Mutations in a nanobody modelled against a bacterial SWIM-type domain-containing protein

A tryptophan in a loop is the most distinctive residue of this site on a bacterial SWIM-type domain-containing protein. Nearby, a helix presents leucine and valine among charged side chains. The binder is a nanobody of 119 residues. Every structure and binding outcome here comes from computation, and none from experiment.

Target sequence: MLTQPIPEVTSGDVDRVVRRDFPEEKHAEVLEILSVYGRESWQCGEDRVRLAALKLADGDVGKLRGEIDRAVLDYHGVISGAEYPGYAVEVGCCGLPMDDEHCEHAAHAKEVIDDDWRQYRVWLEG

Starting nanobody: QVKLEESGGGLVQAGRSLRLSCAASEHNPIILAMGWFRQAPGKERESVAVIRIANGETSYADSVKGRFTISRDNAKKTLYLQMNSLKPEDTAVYYCAADIYDEHYSVSWGQGTQVTVSS

Folding the sequences together gives this model.
Amino acid sequence: MLTQPIPEVTSGDVDRVVRRDFPEEKHAEVLEILSVYGRESWQCGEDRVRLAALKLADGDVGKLRGEIDRAVLDYHGVISGAEYPGYAVEVGCCGLPMDDEHCEHAAHAKEVIDDDWRQYRVWLEG
Amino acid sequence: QVKLEESGGGLVQAGRSLRLSCAASEHNPIILAMGWFRQAPGKERESVAVIRIANGETSYADSVKGRFTISRDNAKKTLYLQMNSLKPEDTAVYYCAADIYDEHYSVSWGQGTQVTVSS
């Protein structure tokens, strides 16, 4: 029933965000850092994960390096934190499944998901 | 402030085995995932194996699948890498890494242990 939409993104979106969020002299370094993710067969969704890391980095090369290292270790947290931050705090923080009857935070899960999706689209297109 | 210490590296002949260990020196860290990475001279650091602590799911680099096994002793809070059928191309400094819950900035890294595989 409840689902978290998956952003449909491309390498073009990655390039645009790099140009938007980082000064030109940093672009080669940023692209090199991003290339660290996706080198192993289990590291799927390169463009999606790279955009998530870019969002969390907020224009800081050092934070970007940290987020890419984290993505290589466990990409789920990077994606969750960037795409659905409200869900992580309001619904997922109790440790119960999204549909679990005992999770009181799930009462407005759809609204939280919709808000998270909206904030991500705004960030991505801005 | 988690400190990770690797041990078990050394010089070994090709075809032989080594077991690497990584211990966390900080008490009661909430560890979400751990992994082994390696860096050979003149190369970039690369992922070797990862384990997600909550569900025990493991992932391996294609170059080590079937030869290396990552595991964790929950009682000792120690990460292991069993390296079988070692090859000269496995020669590298091996690093332990951990994703710690209280930090959302970067992975905590050990200082590394040298593994040298002779032909």

Numbering is sequential along each chain and follows no antibody scheme. At the start, nanobody S47, V50 and S59 lie against target W42, while A33, F37, V50, D99 and V107 gather around target L73. Nanobody E44 and R52 form salt bridges with target R39 and D74, respectively. Each step is compared with the working design, the best sequence up to that point.

Step 1. With S106R, the binder is predicted to bind about as well as before. This CDR3 serine only grazes target G66, and the arginine finds no stable partner. Elsewhere, nanobody R45 gains a salt bridge with target D69 and Y105 a backbone hydrogen bond to target R70, while D62 loses its hydrogen bond to target S41. The mutation is not kept.

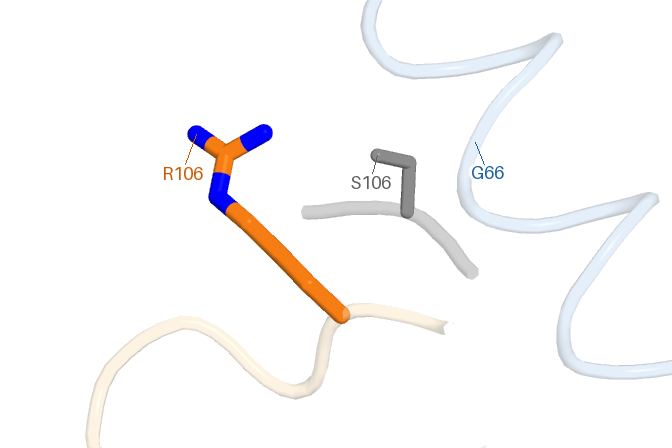
S106R near target G66, with the old side chain in gray, the new one in orange and target residues in blue. Dashes in these pictures mark polar contacts in a single prediction; some don't hold up in repeat predictions, and the text doesn't count them.

Step 2. R52D is a probable impairment of binding. The CDR2 arginine forms a salt bridge with target D74, and with aspartate in its place the model cannot dock the nanobody reliably. The likely cause is that an attraction becomes a repulsion between two acids. R52 stays.

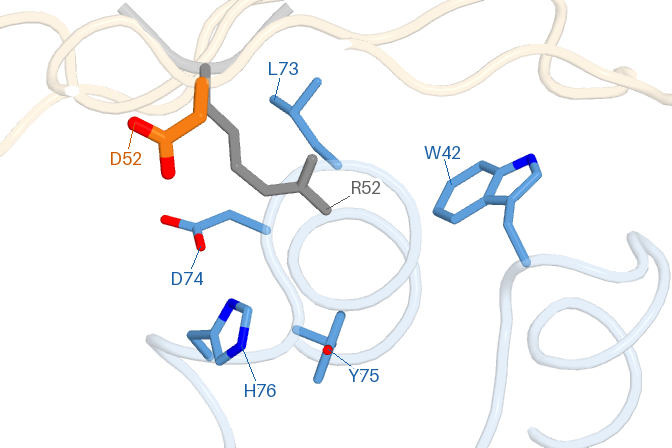
R52D with target W42, L73, D74, Y75 and H76.

Step 3. H104T with Y105H gives a predicted improvement on the working design. In CDR3, H104 has no lasting target contact, whereas T104 brushes target R70. Y105 only skims target K63, G66 and E67, whereas H105 makes a backbone hydrogen bond to R70. Nanobody D99 also no longer sits close to the like charge of target D74. The loop appears better seated against the helix, though neither mutation can be credited alone. Both are carried forward.

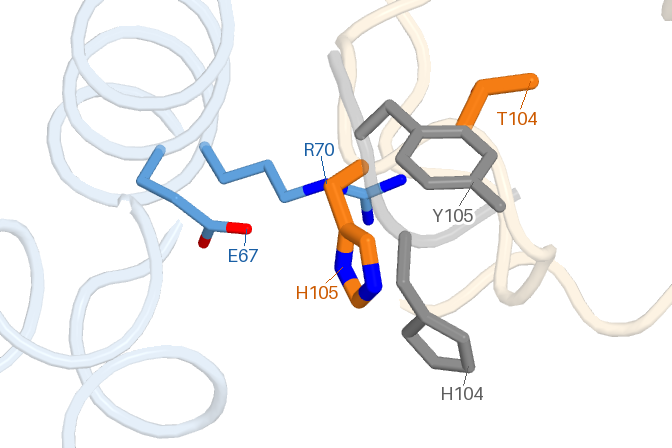
H104T and Y105H with target E67 and R70.

Step 4. The binder is altered by H105Y and S106Y, and its modelled grip is thereby loosened. Y105 rests on target R70 without the histidine's backbone hydrogen bond, and Y106 gives up the serine's light contact with G66 and R70. Nanobody A33, R52 and V107 lose their packing against target L73, D74 and D69, respectively, and D99 again approaches D74. Adjacent bulky rings may displace CDR3. Both mutations are dropped.

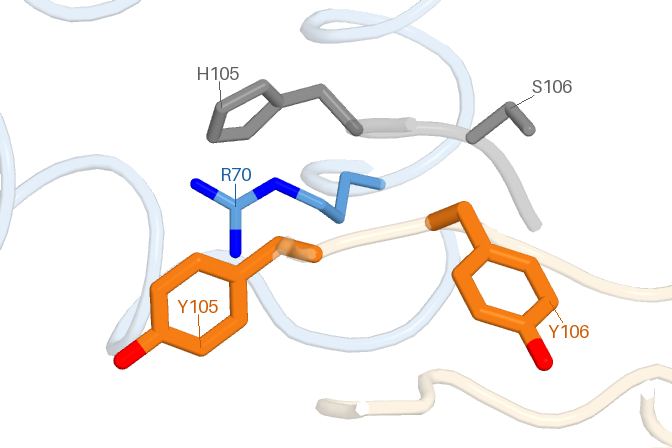
H105Y and S106Y beside target R70, with the old binder laid onto the new pose.

Step 5. Predicted binding by the D99E variant surpasses that of the working design. By now the CDR3 aspartate lies against target R70 and L73 and forms a salt bridge with R70. Glutamate keeps that bridge and trades contact with L73 for contact with D74, despite their like charges. Nanobody R52 shifts from D74 to a hydrogen bond with target H76. The extra methylene plausibly lets the carboxylate meet R70 at a better angle. E99 is adopted.

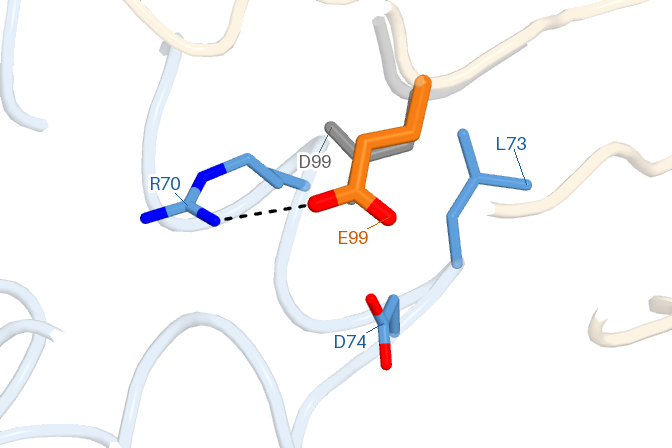
D99E with target R70, L73 and D74.

Step 6. As for S59V with E99T, the binder is expected to bind far worse. No dependable arrangement of the complex emerges. Before the change, S59 in CDR2 lies against target W42 and E99 pairs with target R70. Threonine is too short and lacks the charge to replace that salt bridge, and a branched valine may fit poorly beside the tryptophan. Either could be responsible, and neither is kept.

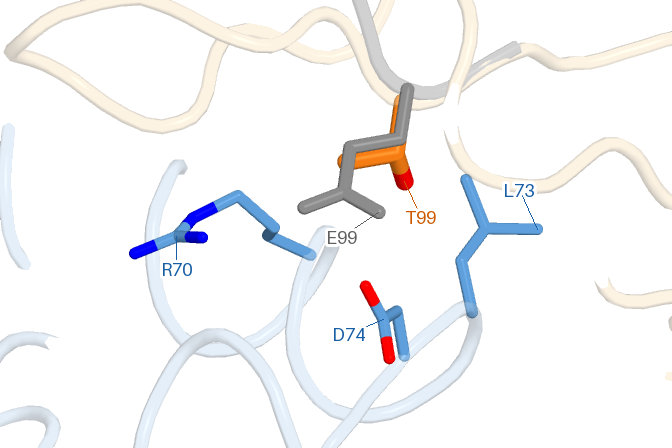
E99T with target R70, L73 and D74, the variant laid onto the earlier design's pose.

Step 7. E103G is a probable improvement in binding. Neither the glutamate nor the glycine holds a persistent target contact at this CDR3 position, so the contacts do not explain the gain. Glycine might ease a turn in the loop, or removing an acid might help near an acidic target. G103 joins the working design.

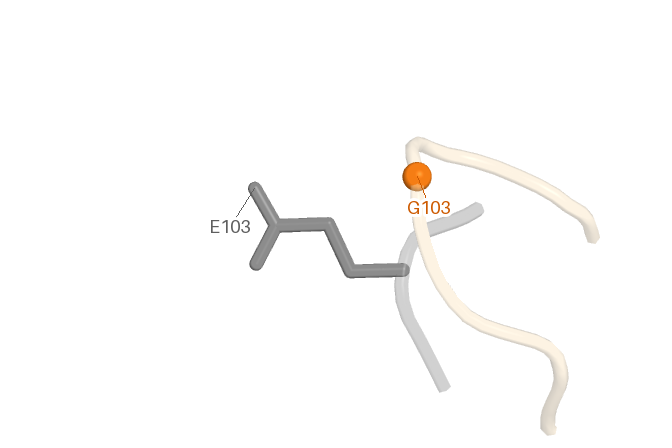
E103G, with no target residue close enough to be drawn.

Step 8. E99D with I100V gives a predicted regression from the working design. D99 still touches target R70 but loses the salt bridge, while remaining near the negative charge of D74. Neither residue at position 100 engages the target consistently. Nanobody R52 settles against D74, but framework S47 loses a hydrogen bond to target Q43, and A61 loses contact with target E40. The shortened acid is the likelier cause, although this pair cannot establish that. Both are discarded.

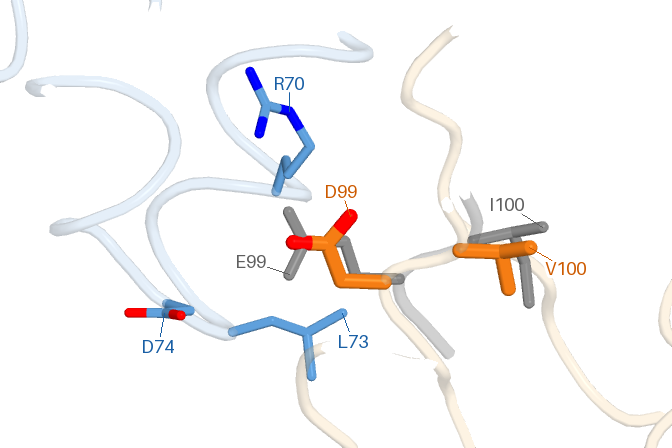
E99D and I100V with target R70, L73 and D74.

Step 9. The binder is altered by S59V and E99P, and its predicted grip is greatly loosened. The model finds no trustworthy placement for it. Proline removes the charge that pairs with target R70 and constrains the backbone at the base of CDR3. Because valine again replaces the serine beside target W42, as in step 6, the effects of the two positions remain entangled. The working design stands.

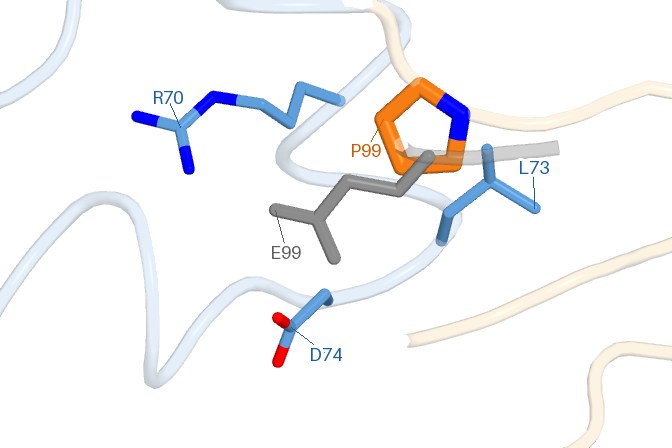
E99P with target R70, L73 and D74, the variant laid onto the earlier design's pose.

Step 10. Computed binding by the variant with M34W and H105Y trails that of the working design. Position 34 in CDR1 has only marginal contact with target L73 in either form, and both histidine and tyrosine at 105 now rest on target R70. The losses are distant: nanobody A61 and D62 let go of target E40, which costs a backbone hydrogen bond but also relieves a repulsion. Position 34 usually faces the nanobody core, so tryptophan may act indirectly. Neither mutation is retained.

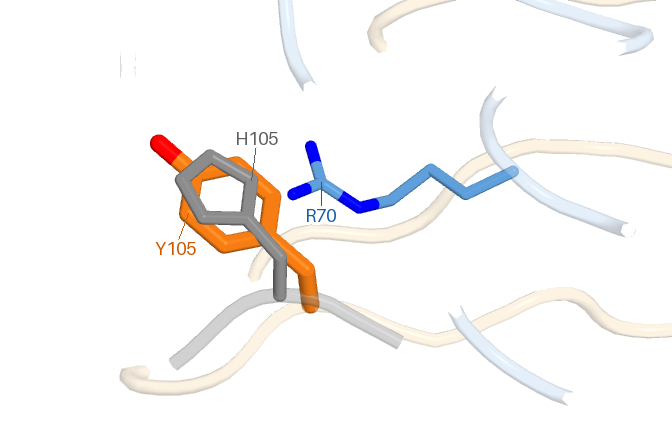
H105Y beside target R70.

Step 11. V50A with V107I is a probable large impairment of binding. V50 in CDR2 spans target W42 and L73, but alanine reaches only L73. In CDR3, I107 keeps the valine's contacts with target D69 and R70 but loses L73. Nanobody A33 also leaves L73, and S47 and A61 lose their holds on target Q43 and E40. New hydrogen bonds from Y60 and D62 to the target's W42 loop, and packing of R52 against D74, do not compensate. Poorer burial of the hydrophobic residues is a reasonable explanation, and both valines stay.

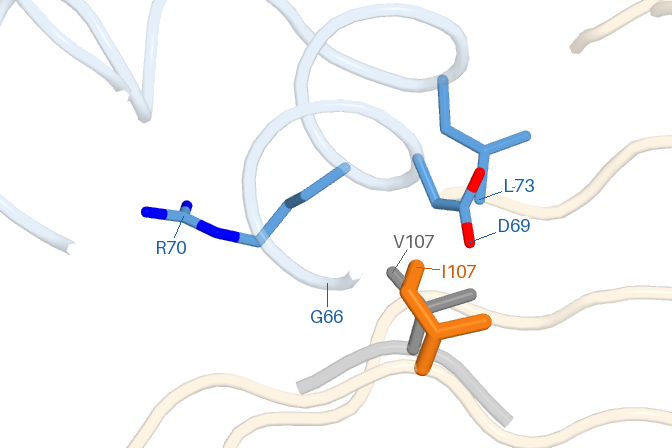
V107I with target G66, D69, R70 and L73.

Step 12. E99D alone gives a large predicted regression from the working design. Aspartate still touches target R70, but the salt bridge is gone, and nanobody A33 loses target L73. Binding is expected to suffer even though the repulsion from target D74 disappears and R52 gains contact there. Together with step 5, this suggests that side-chain length matters as well as charge. E99 stays.

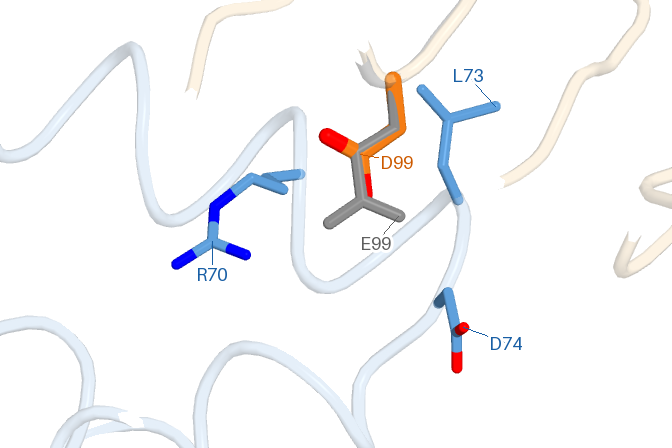
E99D with target R70, L73 and D74.

Step 13. The binder is altered by R52K and A98G, and its modelled grip stays about as it was. In the working design, R52 only brushes target L73, D74 and H76, whereas lysine forms a hydrogen bond to H76. Position 98 in CDR3 skims L73 as either alanine or glycine. Position 52 thus seems to accept either basic residue, in contrast to the acid of step 2. The pair is not carried forward.

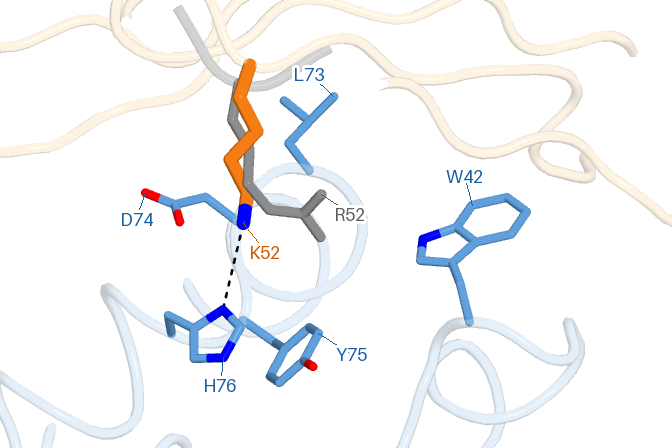
R52K with target W42, L73, D74, Y75 and H76.

Step 14. Predicted binding by the G35S variant falls far behind that of the working design. This CDR1 glycine is in slight contact with target L73, and the serine variant cannot be positioned with confidence. The absence of a side chain may be what leaves room for the leucine. G35 is retained.

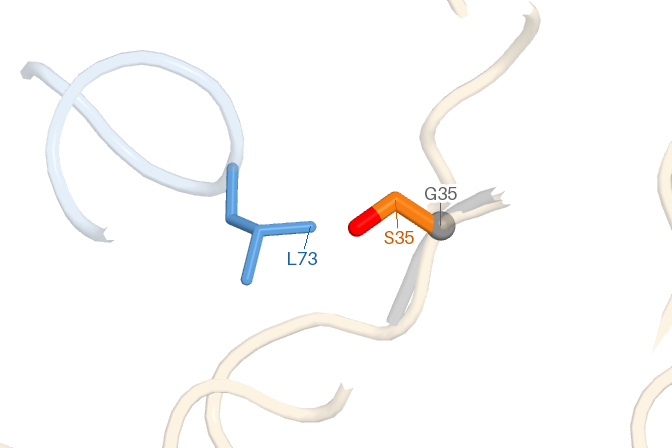
G35S beside target L73, the variant laid onto the earlier design's pose.

Step 15. As for G35N, the binder is expected to bind far worse. Again the glycine's light touch on target L73 gives way to a complex the model cannot resolve. Asparagine, like serine, adds bulk and polarity beside a hydrophobic residue, and either property could be the problem. The mutation is dropped.

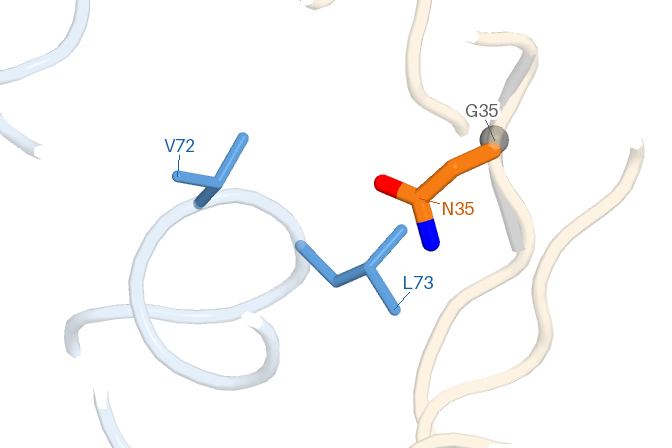
G35N with target V72 and L73, the variant laid onto the earlier design's pose.

The best design overall is that of step 7, carrying D99E, E103G, H104T and Y105H, all in CDR3. Its interface is modelled with confidence, and it is predicted to bind far better than the starting nanobody.

Final nanobody: QVKLEESGGGLVQAGRSLRLSCAASEHNPIILAMGWFRQAPGKERESVAVIRIANGETSYADSVKGRFTISRDNAKKTLYLQMNSLKPEDTAVYYCAAEIYDGTHSVSWGQGTQVTVSS

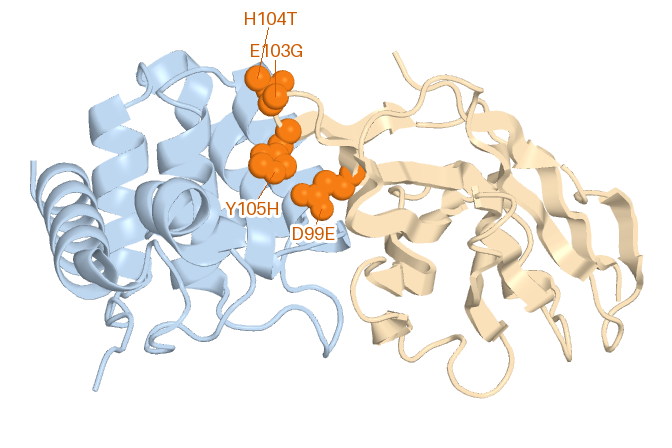
The final complex, with the target in pale blue, the binder in pale orange and side chains that differ from the start as orange spheres.

The predictions favor a binder that surrounds target L73 with nonpolar side chains, here A33, F37, V50 and V107, and keeps glycine at 35. Target W42 is covered by V50 and the small S47 and S59. Target R70 is best served by glutamate at 99, with histidine at 105 alongside. The favored CDR3 also has glycine at 103, for reasons the contacts leave open, and threonine at 104. Around the edge, nanobody E44 and R45 pair with target R39 and D69, W109 rests on D69, and S47 and D62 form hydrogen bonds to the W42 loop, although none of these residues is varied here. Near target D74 and H76, position 52 appears to suit arginine or lysine.

The predictions argue against an acid at 52, serine or asparagine at 35, and shortening E99 to aspartate. They also disfavor V50A with V107I, S59V with threonine or proline at 99, and a return to tyrosine at 105 alongside S106Y or M34W, though these are judged only as pairs.